User: Which surface of the target, a VRR-NUC domain-containing protein, does this 79-residue minibinder cover?

Target: MTLEQKIQNDIMVAMARHGCTVFRSNAGTVQTKFGTVIKLAPKGWPDITGFRHSDGKIILIEVKNETGKLRKDQIKFQKFIENKPVLYGVCRSVEDAIGLIESN

Starting binder: DDEIEELLEQASGSKEARKIVKRHVRKMVKKMRKQAKKNKDKDYKVLEKVVAIYFAAKLLKAFFGGGDDDDDIVFVEEQ

In silico complex, binder last:
């Protein structure tokens, strides 16, 4: 288990304990029995997706270790959502993620 | 909208389990949609729809799919 993966797991547990439902934003495709194809987590999408129970605000958390940098696609996504009413953050610790959902 | 209902219709398992999951998905989507409505941002409505579809797909996989990815959703019993 990498350090970044451990931080991600710890953040998910902490978010669940702080009134949120969160899940890992694994890339993938969902196909219905009627043939509709839905692409999940396109390029640049943050590592953790969820919502806060109290108000339904969307949570999007990009997890980085101490030296991690946003890729070009992640910067493009960040710019897309910077003026949206979502709880978006680049988090390097559980404390970062808790601060995100408590300060906004 | 139709995408979420398509996913819910393909869920396997007992009729009672499907009803519970459908109700849960609809309840949570309603909360997110209520927030989106307050802001009148058209791009936010698209974002909300994508997240809702994502949530529905993950929840259905966790309850009916049965795989290694089931640890992607964390549920904590509320007090």
């Amino acid at each position: 288990m990498t350090l970044e993966q451990k931080i991600q797991n710890d953040i998910m547990v902490a978010m669940a304990r702080h009134g949120c439902t969160v899940f890992r934003s694994n890339a993938g495709t969902v196909q219905t029995k009627f043939g509709t194809v839905i692409k999940l987590a396109p390029k640049g999408w943050p590592d953790i997706t969820g919502f806060r129970h109290s108000d339904g605000k969307i949570i999007l958390i990009e997890v980085k270790n101490e030296t991690g940098k946003l890729r070009k696609d992640q910067i493009k996504f960040q710019k897309f959502i910077e003026n949206k009413p979502v709880l978006y953050g680049v988090c390097r610790s559980v404390e970062d993620a808790i601060g995100l959902i408590e300060s906004n | 909208d139709d995408e979420i209902e398509e996913l819910l219709e393909q869920a396997s398992g007992s009729k009672e389990a499907r009803k519970i999951v459908k109700r849960h998905v609809r309840k949570m989507v309603k909360k997110m949609r209520k927030q989106a409505k307050k802001n009148k941002d058209k791009d936010y409505k698209v974002l909300e729809k994508v997240v809702a579809i994502y949530f529905a797909a993950k929840l259905l996989k966790a309850f009916f799919g049965g795989g290694d990815d089931d640890d992607d959703i964390v549920f904590v019993e509320e007090q």

Reply: It covers a largely nonpolar patch around the target's F23, W45, F51 and I58, mainly with its second and third helices. Its first helix lies along the target's V30 to I38. Nothing here comes from an assay: structures and effects on binding are all model predictions.

User: Take that binder as the working design. Does mutating it with E6→Y/N39→E/V51→L/K58→L help or hurt?

Reply: It is predicted to hurt badly, leaving no reliable pose. In the working design, V51 nestles against the target's W45, T49 and I58, while E6 and K58 donate or accept hydrogen bonds. Leucine might crowd the first site and cannot replace lysine's bond, but no mutation is isolated.

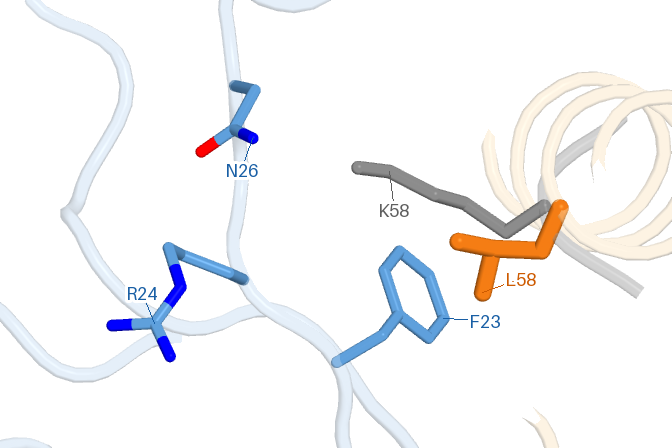
K58→L, overlaid on the earlier pose near target F23, R24 and N26, with the old side chain gray, the new orange and target residues blue. In every panel, a dashed line is a polar contact in that particular model; the text goes by what most predictions agree on, which may be fewer bonds.

User: How does V50→T/V76→P affect the thermodynamic favourability of binding?

Reply: It is predicted to go up, and this becomes the working design. T50 keeps valine's contact with the target's W45. In the binder's tail, V76 has no steady partner, whereas P76 rests against the target's G19, C20, T21 and H53. Binder V74 also gains backbone pairing with target V22, so proline's rigidity may help settle the tail.

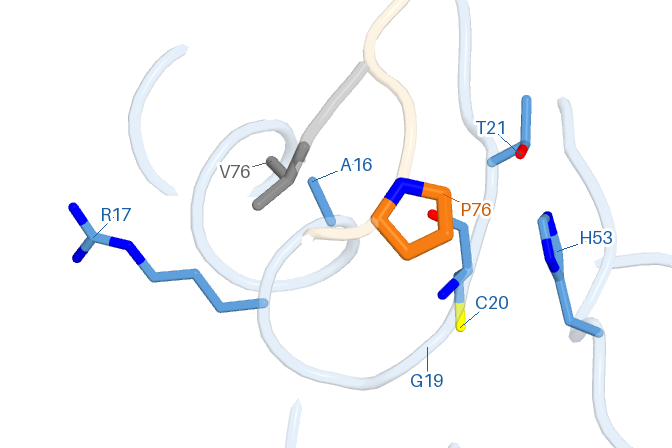
V76→P near target G19, C20, T21 and H53.

User: Tag the E6→K/V51→P/F55→H variant: better, worse or tie?

Reply: Far worse, by prediction, with no dependable pose. Proline at 51 probably disrupts the third helix, and histidine puts a polar ring where F55 meets the target's T21, F23 and F51. Either could contribute, as could the charge reversal at 6.

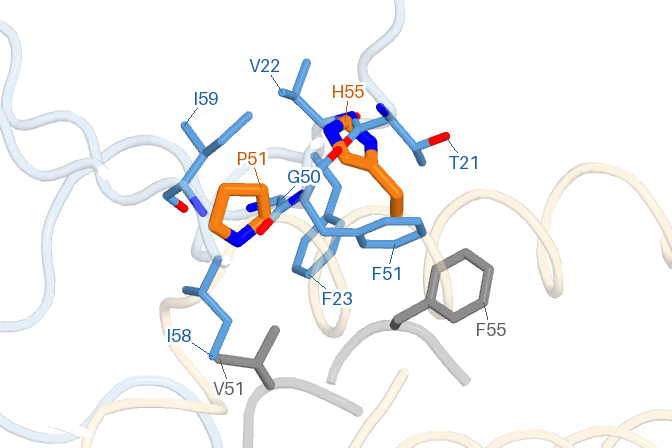
F55→H and V51→P, overlaid on the earlier pose near target T21, F23, F51 and I58.

User: Is E6→W/D43→Y/D72→E an upgrade or a downgrade?

Reply: A steep predicted downgrade, and the binder cannot be placed with confidence. Bulky rings replace E6, beside the target's T32 and F34, and D43, beside its F80. Glutamate lengthens the tail residue that forms a salt bridge with target R24. The cause remains unresolved.

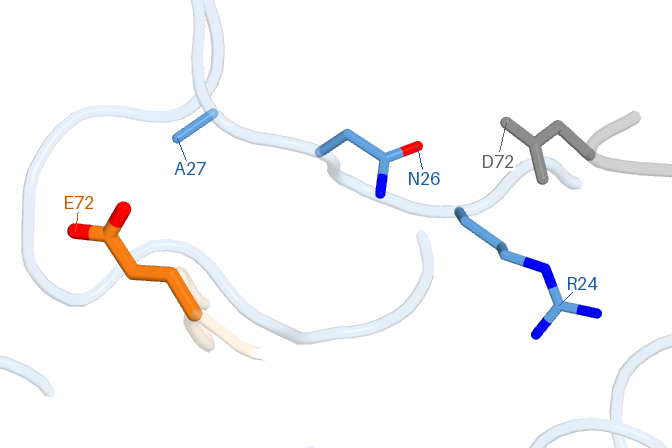
D72→E, overlaid on the earlier pose near target R24, N26 and A27.

User: Does E6→D/L7→A/D41→E improve affinity?

Reply: No, predicted affinity drops sharply. The shorter D6 loses the hydrogen bond to the target's T32, and A7 loses leucine's contact with its V30. E41 preserves the salt bridge to target K84, which points toward a loosened first helix.

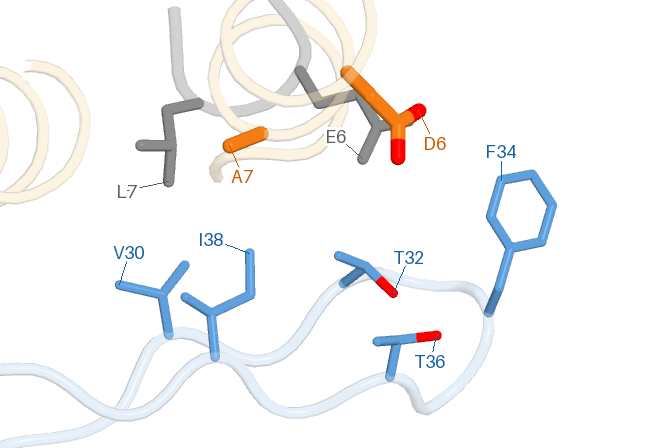
E6→D and L7→A near target V30, T32 and F34.

User: Characterise the effect of E6→K/D43→E/K58→A/D72→M.

Reply: Unfavourable: modelled binding suffers. K6 loses its hold on the target, A58 drops hydrogen bonds to the target's R24 and N26, and M72 gives up the R24 salt bridge. E43 gains a bridge to target K84, apparently too little to compensate.

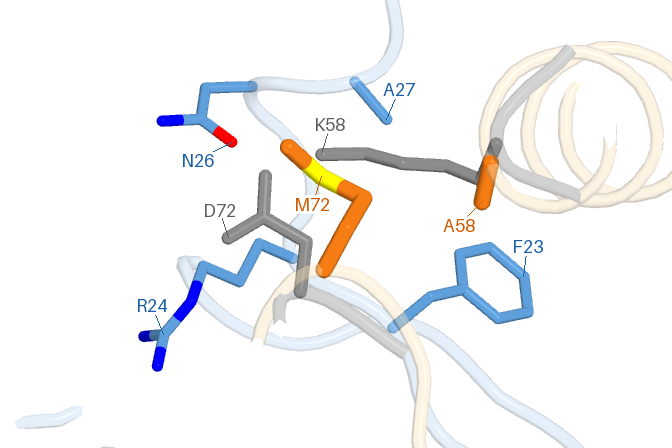
D72→M and K58→A near target F23, R24, N26 and A27.

User: Does Y54→H/D72→F help or hurt?

Reply: Neither, as predicted, so the working design stays. Histidine fills tyrosine's place among the target's F23, S25, L40 and A41, keeping the hydrogen bond to its N26 backbone but not S25. F72 trades target R24 for nonpolar contact with M12. The effects could be small or could cancel.

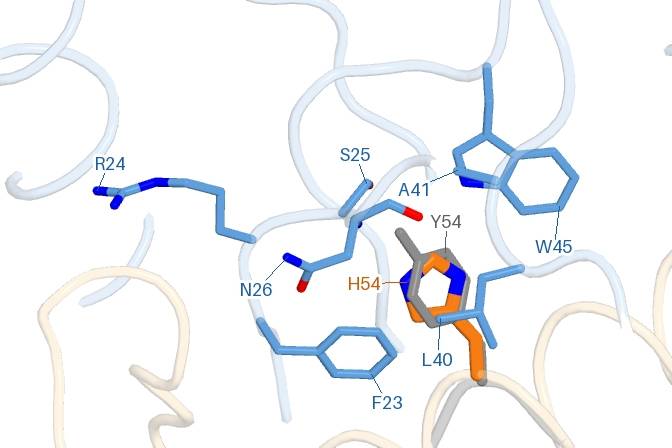
Y54→H near target F23, S25, N26, L40 and A41.

User: What happens to the favourability of binding with K31→L/Y54→H/V74→R/E78→D?

Reply: It goes up in the model, and these mutations are carried forward. L31, on the second helix, exchanges a hydrogen bond to the target's H53 backbone for packing against F51, H53 and G56, plausibly a better match for that aromatic edge. H54 sits as in the previous variant. R74 keeps the backbone pairing with target V22 and shifts from A16 to V13. D78 has no steady contact, but binder E77 gains a salt bridge with target R17. The credit cannot be divided.

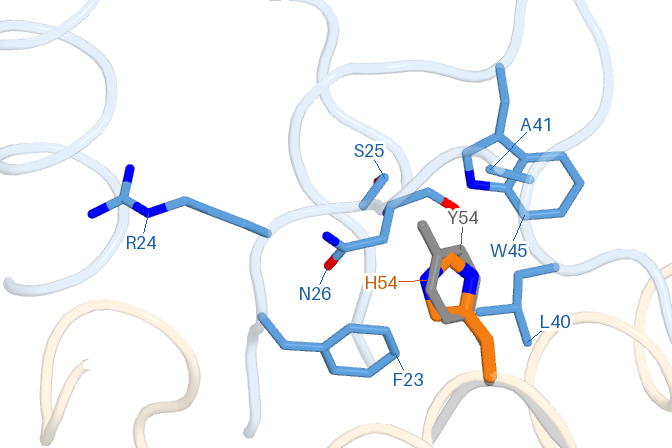
Y54→H beside target F23, S25, N26 and L40.

User: Is F55→W/K58→Q better, worse or a tie?

Reply: Worse, by prediction. W55 keeps the target's T21 and F23 and adds F51, while Q58 retains lysine's hydrogen bonds, losing only its packing against target N26. Those contacts hardly explain the decline, though binder L7, Q10 and L31 also lose some.

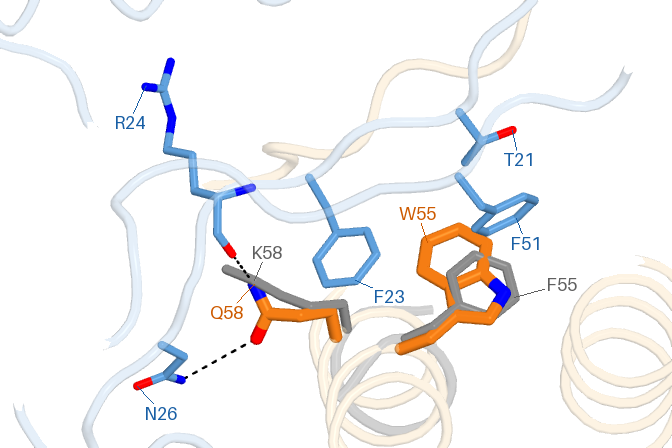
K58→Q and F55→W near target T21, F23, R24, N26 and F51.

User: Would E6→A/E9→D/K58→S/Q79→S be an upgrade or a downgrade?

Reply: Neither; it is a predicted sideways move and is not kept. A6 loses hydrogen bonds to the target's T32 and T36, and S58 loses those to R24 and N26 while still touching F23. Positions 9 and 79 contribute little contact either way. These bonds therefore look dispensable, at least in this combination.

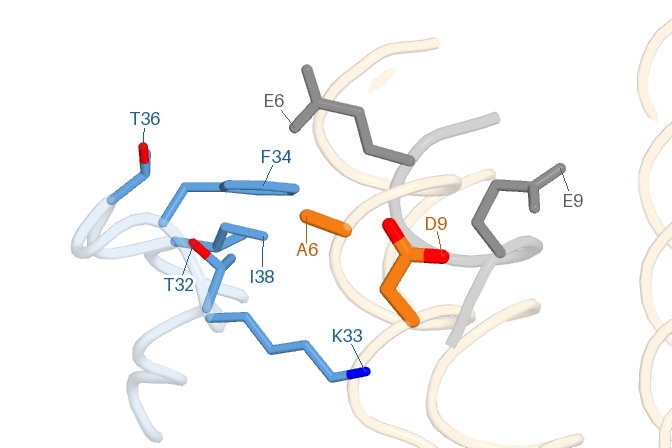
E6→A and E9→D near target T32, K33, F34 and T36.

User: Is affinity improved by L47→V/K58→Y?

Reply: No, computed affinity falls. In the third helix, the shorter V47 leaves the target's W45 and touches F80 and I81 instead. Y58 keeps the bond to the target's R24 backbone but loses N26. Since serine is tolerated without either bond, valine's reach or tyrosine's bulk seems a likelier cause.

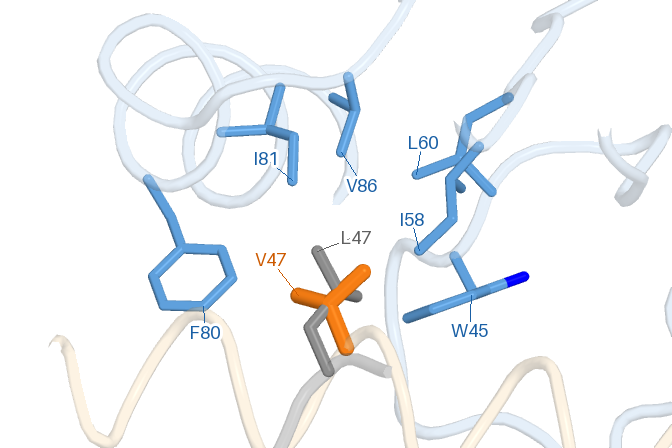
L47→V near target W45, F80 and I81.

User: How would you characterise E3→S/L31→F?

Reply: Unfavourable for predicted binding. S3 only grazes the target's I38, which glutamate lies against. F31 keeps target H53 and G56 but loses F51, so a rigid ring may fit less well than leucine.

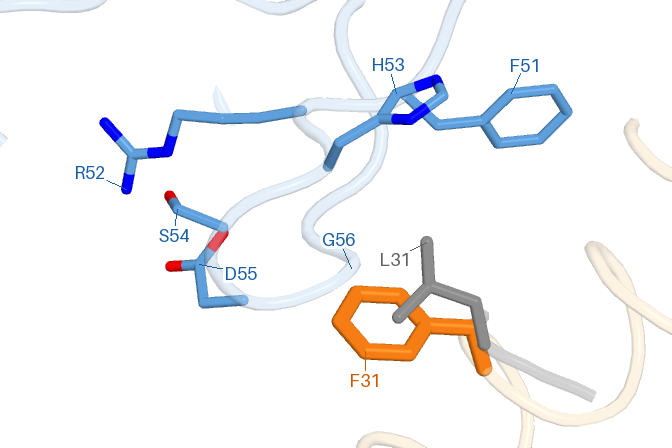
L31→F near target F51, H53 and G56.

User: Does H54→L/D72→I/R74→T/Q79→E help or hurt?

Reply: It hurts, according to the model. L54 remains in a nonpolar setting but cannot hydrogen-bond to the target's N26 backbone. I72 and T74 lose backbone pairing with target R24 and V22, along with the R24 salt bridge, while position 79 stays unengaged. Both the helix and the tail seem less well anchored.

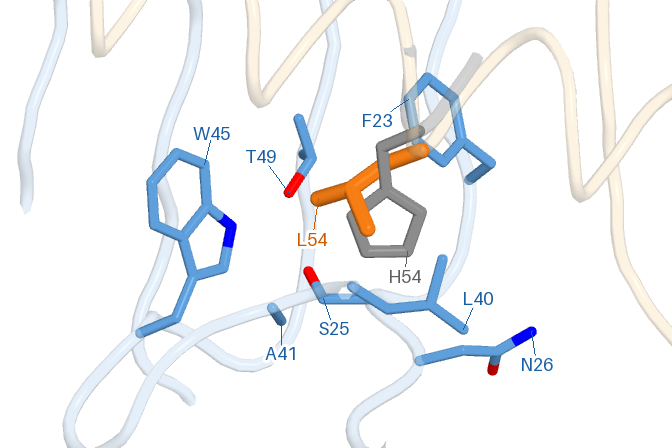
H54→L near target F23, N26, L40, A41 and W45.

User: How is the favourability of binding affected by L7→G/L31→F?

Reply: The prediction has it going down steeply. G7 loses leucine's contacts with the target's T32 and I38, and binder E3 and E6 lose contacts too. F31 here keeps target F51 but loses G56. The earlier F31 variant falls less far, which implicates glycine, a residue with no side chain that also destabilises helices.

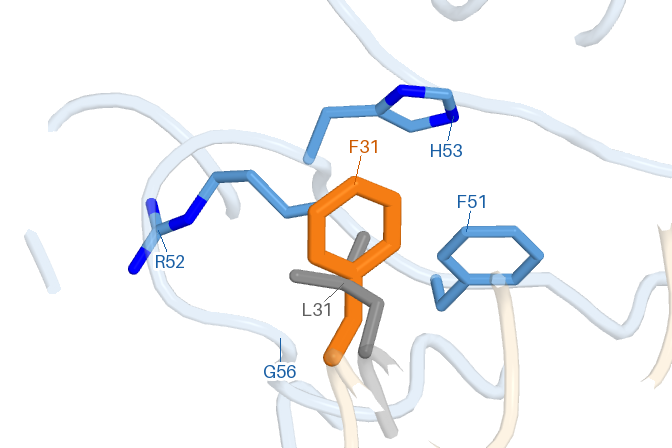
L31→F beside target F51, R52, H53 and G56.

User: Better, worse or tie for A11→L/M32→T/I53→K?

Reply: Better in the model, making this the working design. L11 brushes the target's K33, where alanine has no steady contact. Binder T32 keeps target I58 but loses F51, and K53 only skims target I38 and L40. These changes don't explain the gain. It may come from resettling, as binder Q10, Q35 and A57 gain contacts with target K33, P85 and L40, respectively.

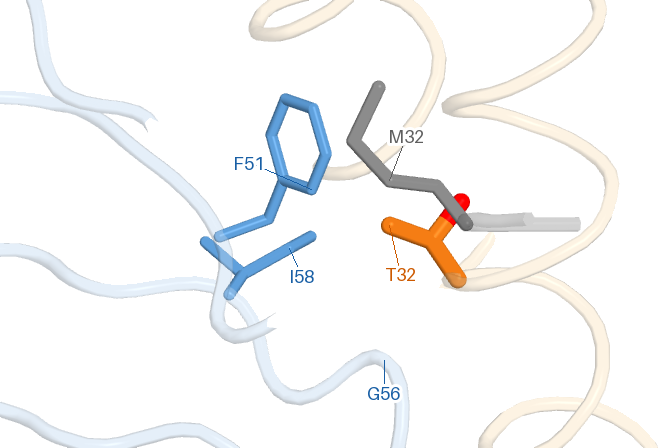
M32→T near target F51, G56 and I58.

User: Is L47→K/E48→R/F75→I an upgrade or a downgrade?

Reply: A large predicted downgrade, with no trustworthy pose. In the working design, L47 is surrounded by the target's W45, I58, L60, F77 and I81, and burying lysine's charge there should be costly. The charge reversal beside target I58 and the loss of F75's ring against target T21 may also contribute.

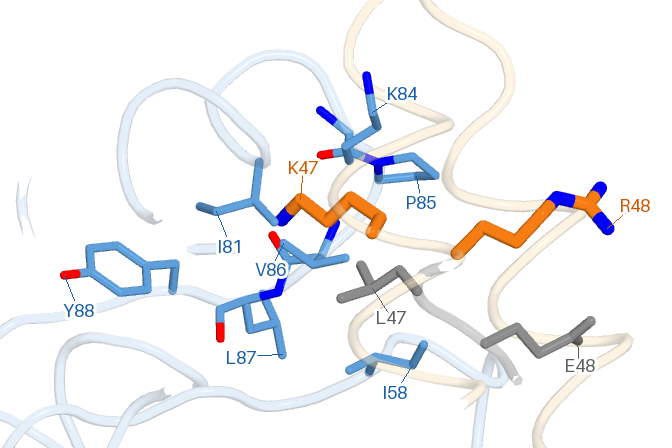
L47→K and E48→R, overlaid on the earlier pose near target I58, I81 and K84.

User: Does Q10→A/Q35→A raise affinity?

Reply: Yes, predicted affinity improves, and both mutations stay. A10 gives up a backbone bond with the target's K33. A35 loses the bond to its D55 and the contact with P85, lying instead against G56 and K57. Meanwhile binder L7 gains target I38 and L40, and L11 gains V30. Small, helix-favouring alanines may let those leucines seat more closely.

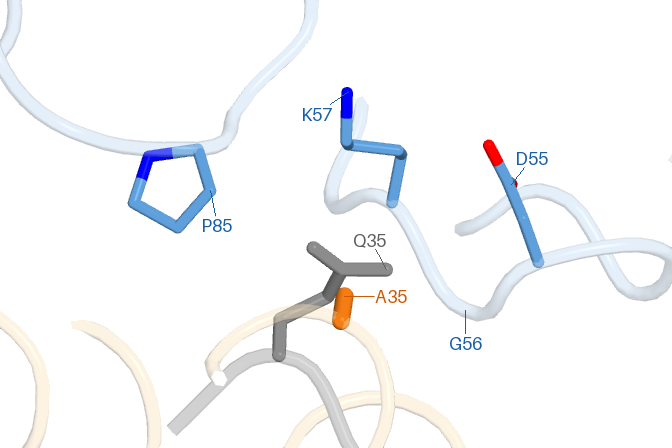
Q35→A near target D55, G56, K57 and P85.

User: Characterise what I73→K/F75→D does to binding.

Reply: It is unfavourable in the model. In the tail, I73 lies against the target's F23, and F75 lightly touches its A16, C20 and T21. Neither replacement holds a steady contact, suggesting that charges suit this mostly nonpolar stretch poorly.

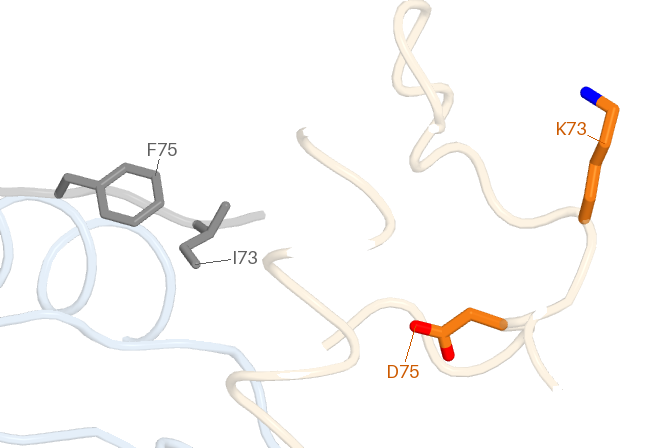
I73→K and F75→D, with the old binder overlaid on the new pose and no target residue close enough to draw.

User: Does D43→E/F64→E help or hurt?

Reply: Neither, by prediction, so the working design stands. E43 keeps the target's F80 and adds a salt bridge with K84, while position 64 has no steady contact in either form. The bridge brings no evident benefit, perhaps because binder D41 already pairs with that lysine.

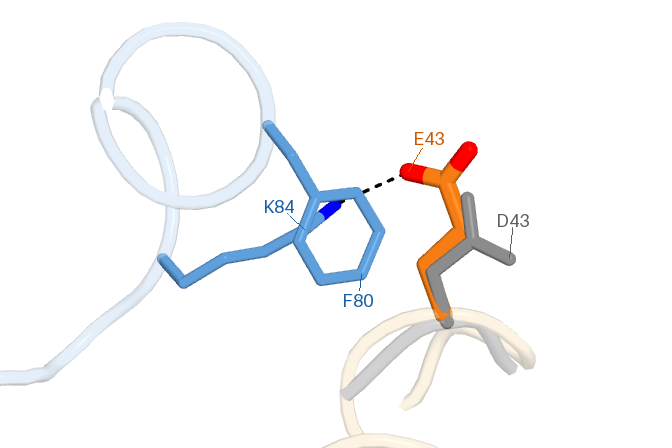
D43→E near target F80 and K84.

User: Which design comes out best overall?

Reply: The working design reached with Q10→A/Q35→A, which is predicted to bind far better than the start, with a confidently modelled interface.

Final binder: DDEIEELLEALSGSKEARKIVKRHVRKMVKLTRKAAKKNKDKDYKVLEKTVAKHFAAKLLKAFFGGGDDDDDIRFPEDQ

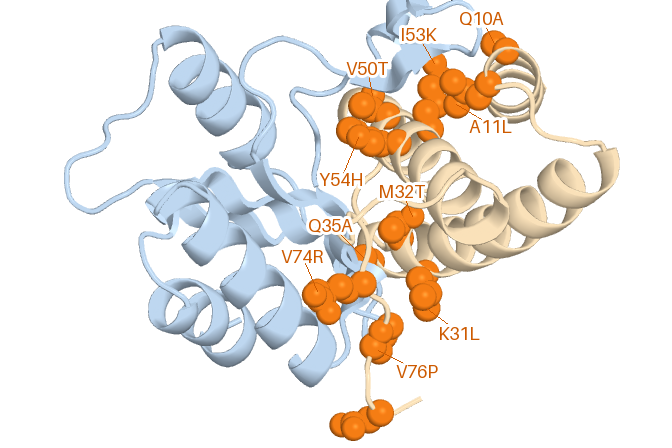
The final complex, with the target pale blue, the binder pale orange and side chains that differ from the start as orange spheres.

User: What does this target want from a binder?

Reply: The predictions favour a nonpolar face on the third helix: L47 against the target's W45, F77, F80 and I81, V51 against its W45, T49 and I58, and F55 against its T21, F23 and F51. At binder position 54, they favour a ring that can hydrogen-bond to the target's backbone, either histidine or tyrosine.

Around that core, they favour leucines at binder positions 7, 11 and 31, and alanines at 10 and 35. The tail does best lying along the target's strand, with D72 and R74 pairing through their backbones, I73 and F75 nonpolar, and proline at 76. Binder D41, D72 and E77 supply salt bridges to target K84, R24 and R17.

They argue against shrinking binder L7 or L47, putting proline at 51, enlarging L31 or F55, and placing charges at 47, 73 or 75. Extra polar contacts alone are no guarantee of better predicted binding. Since every variant combines mutations, these preferences are inferences about individual positions.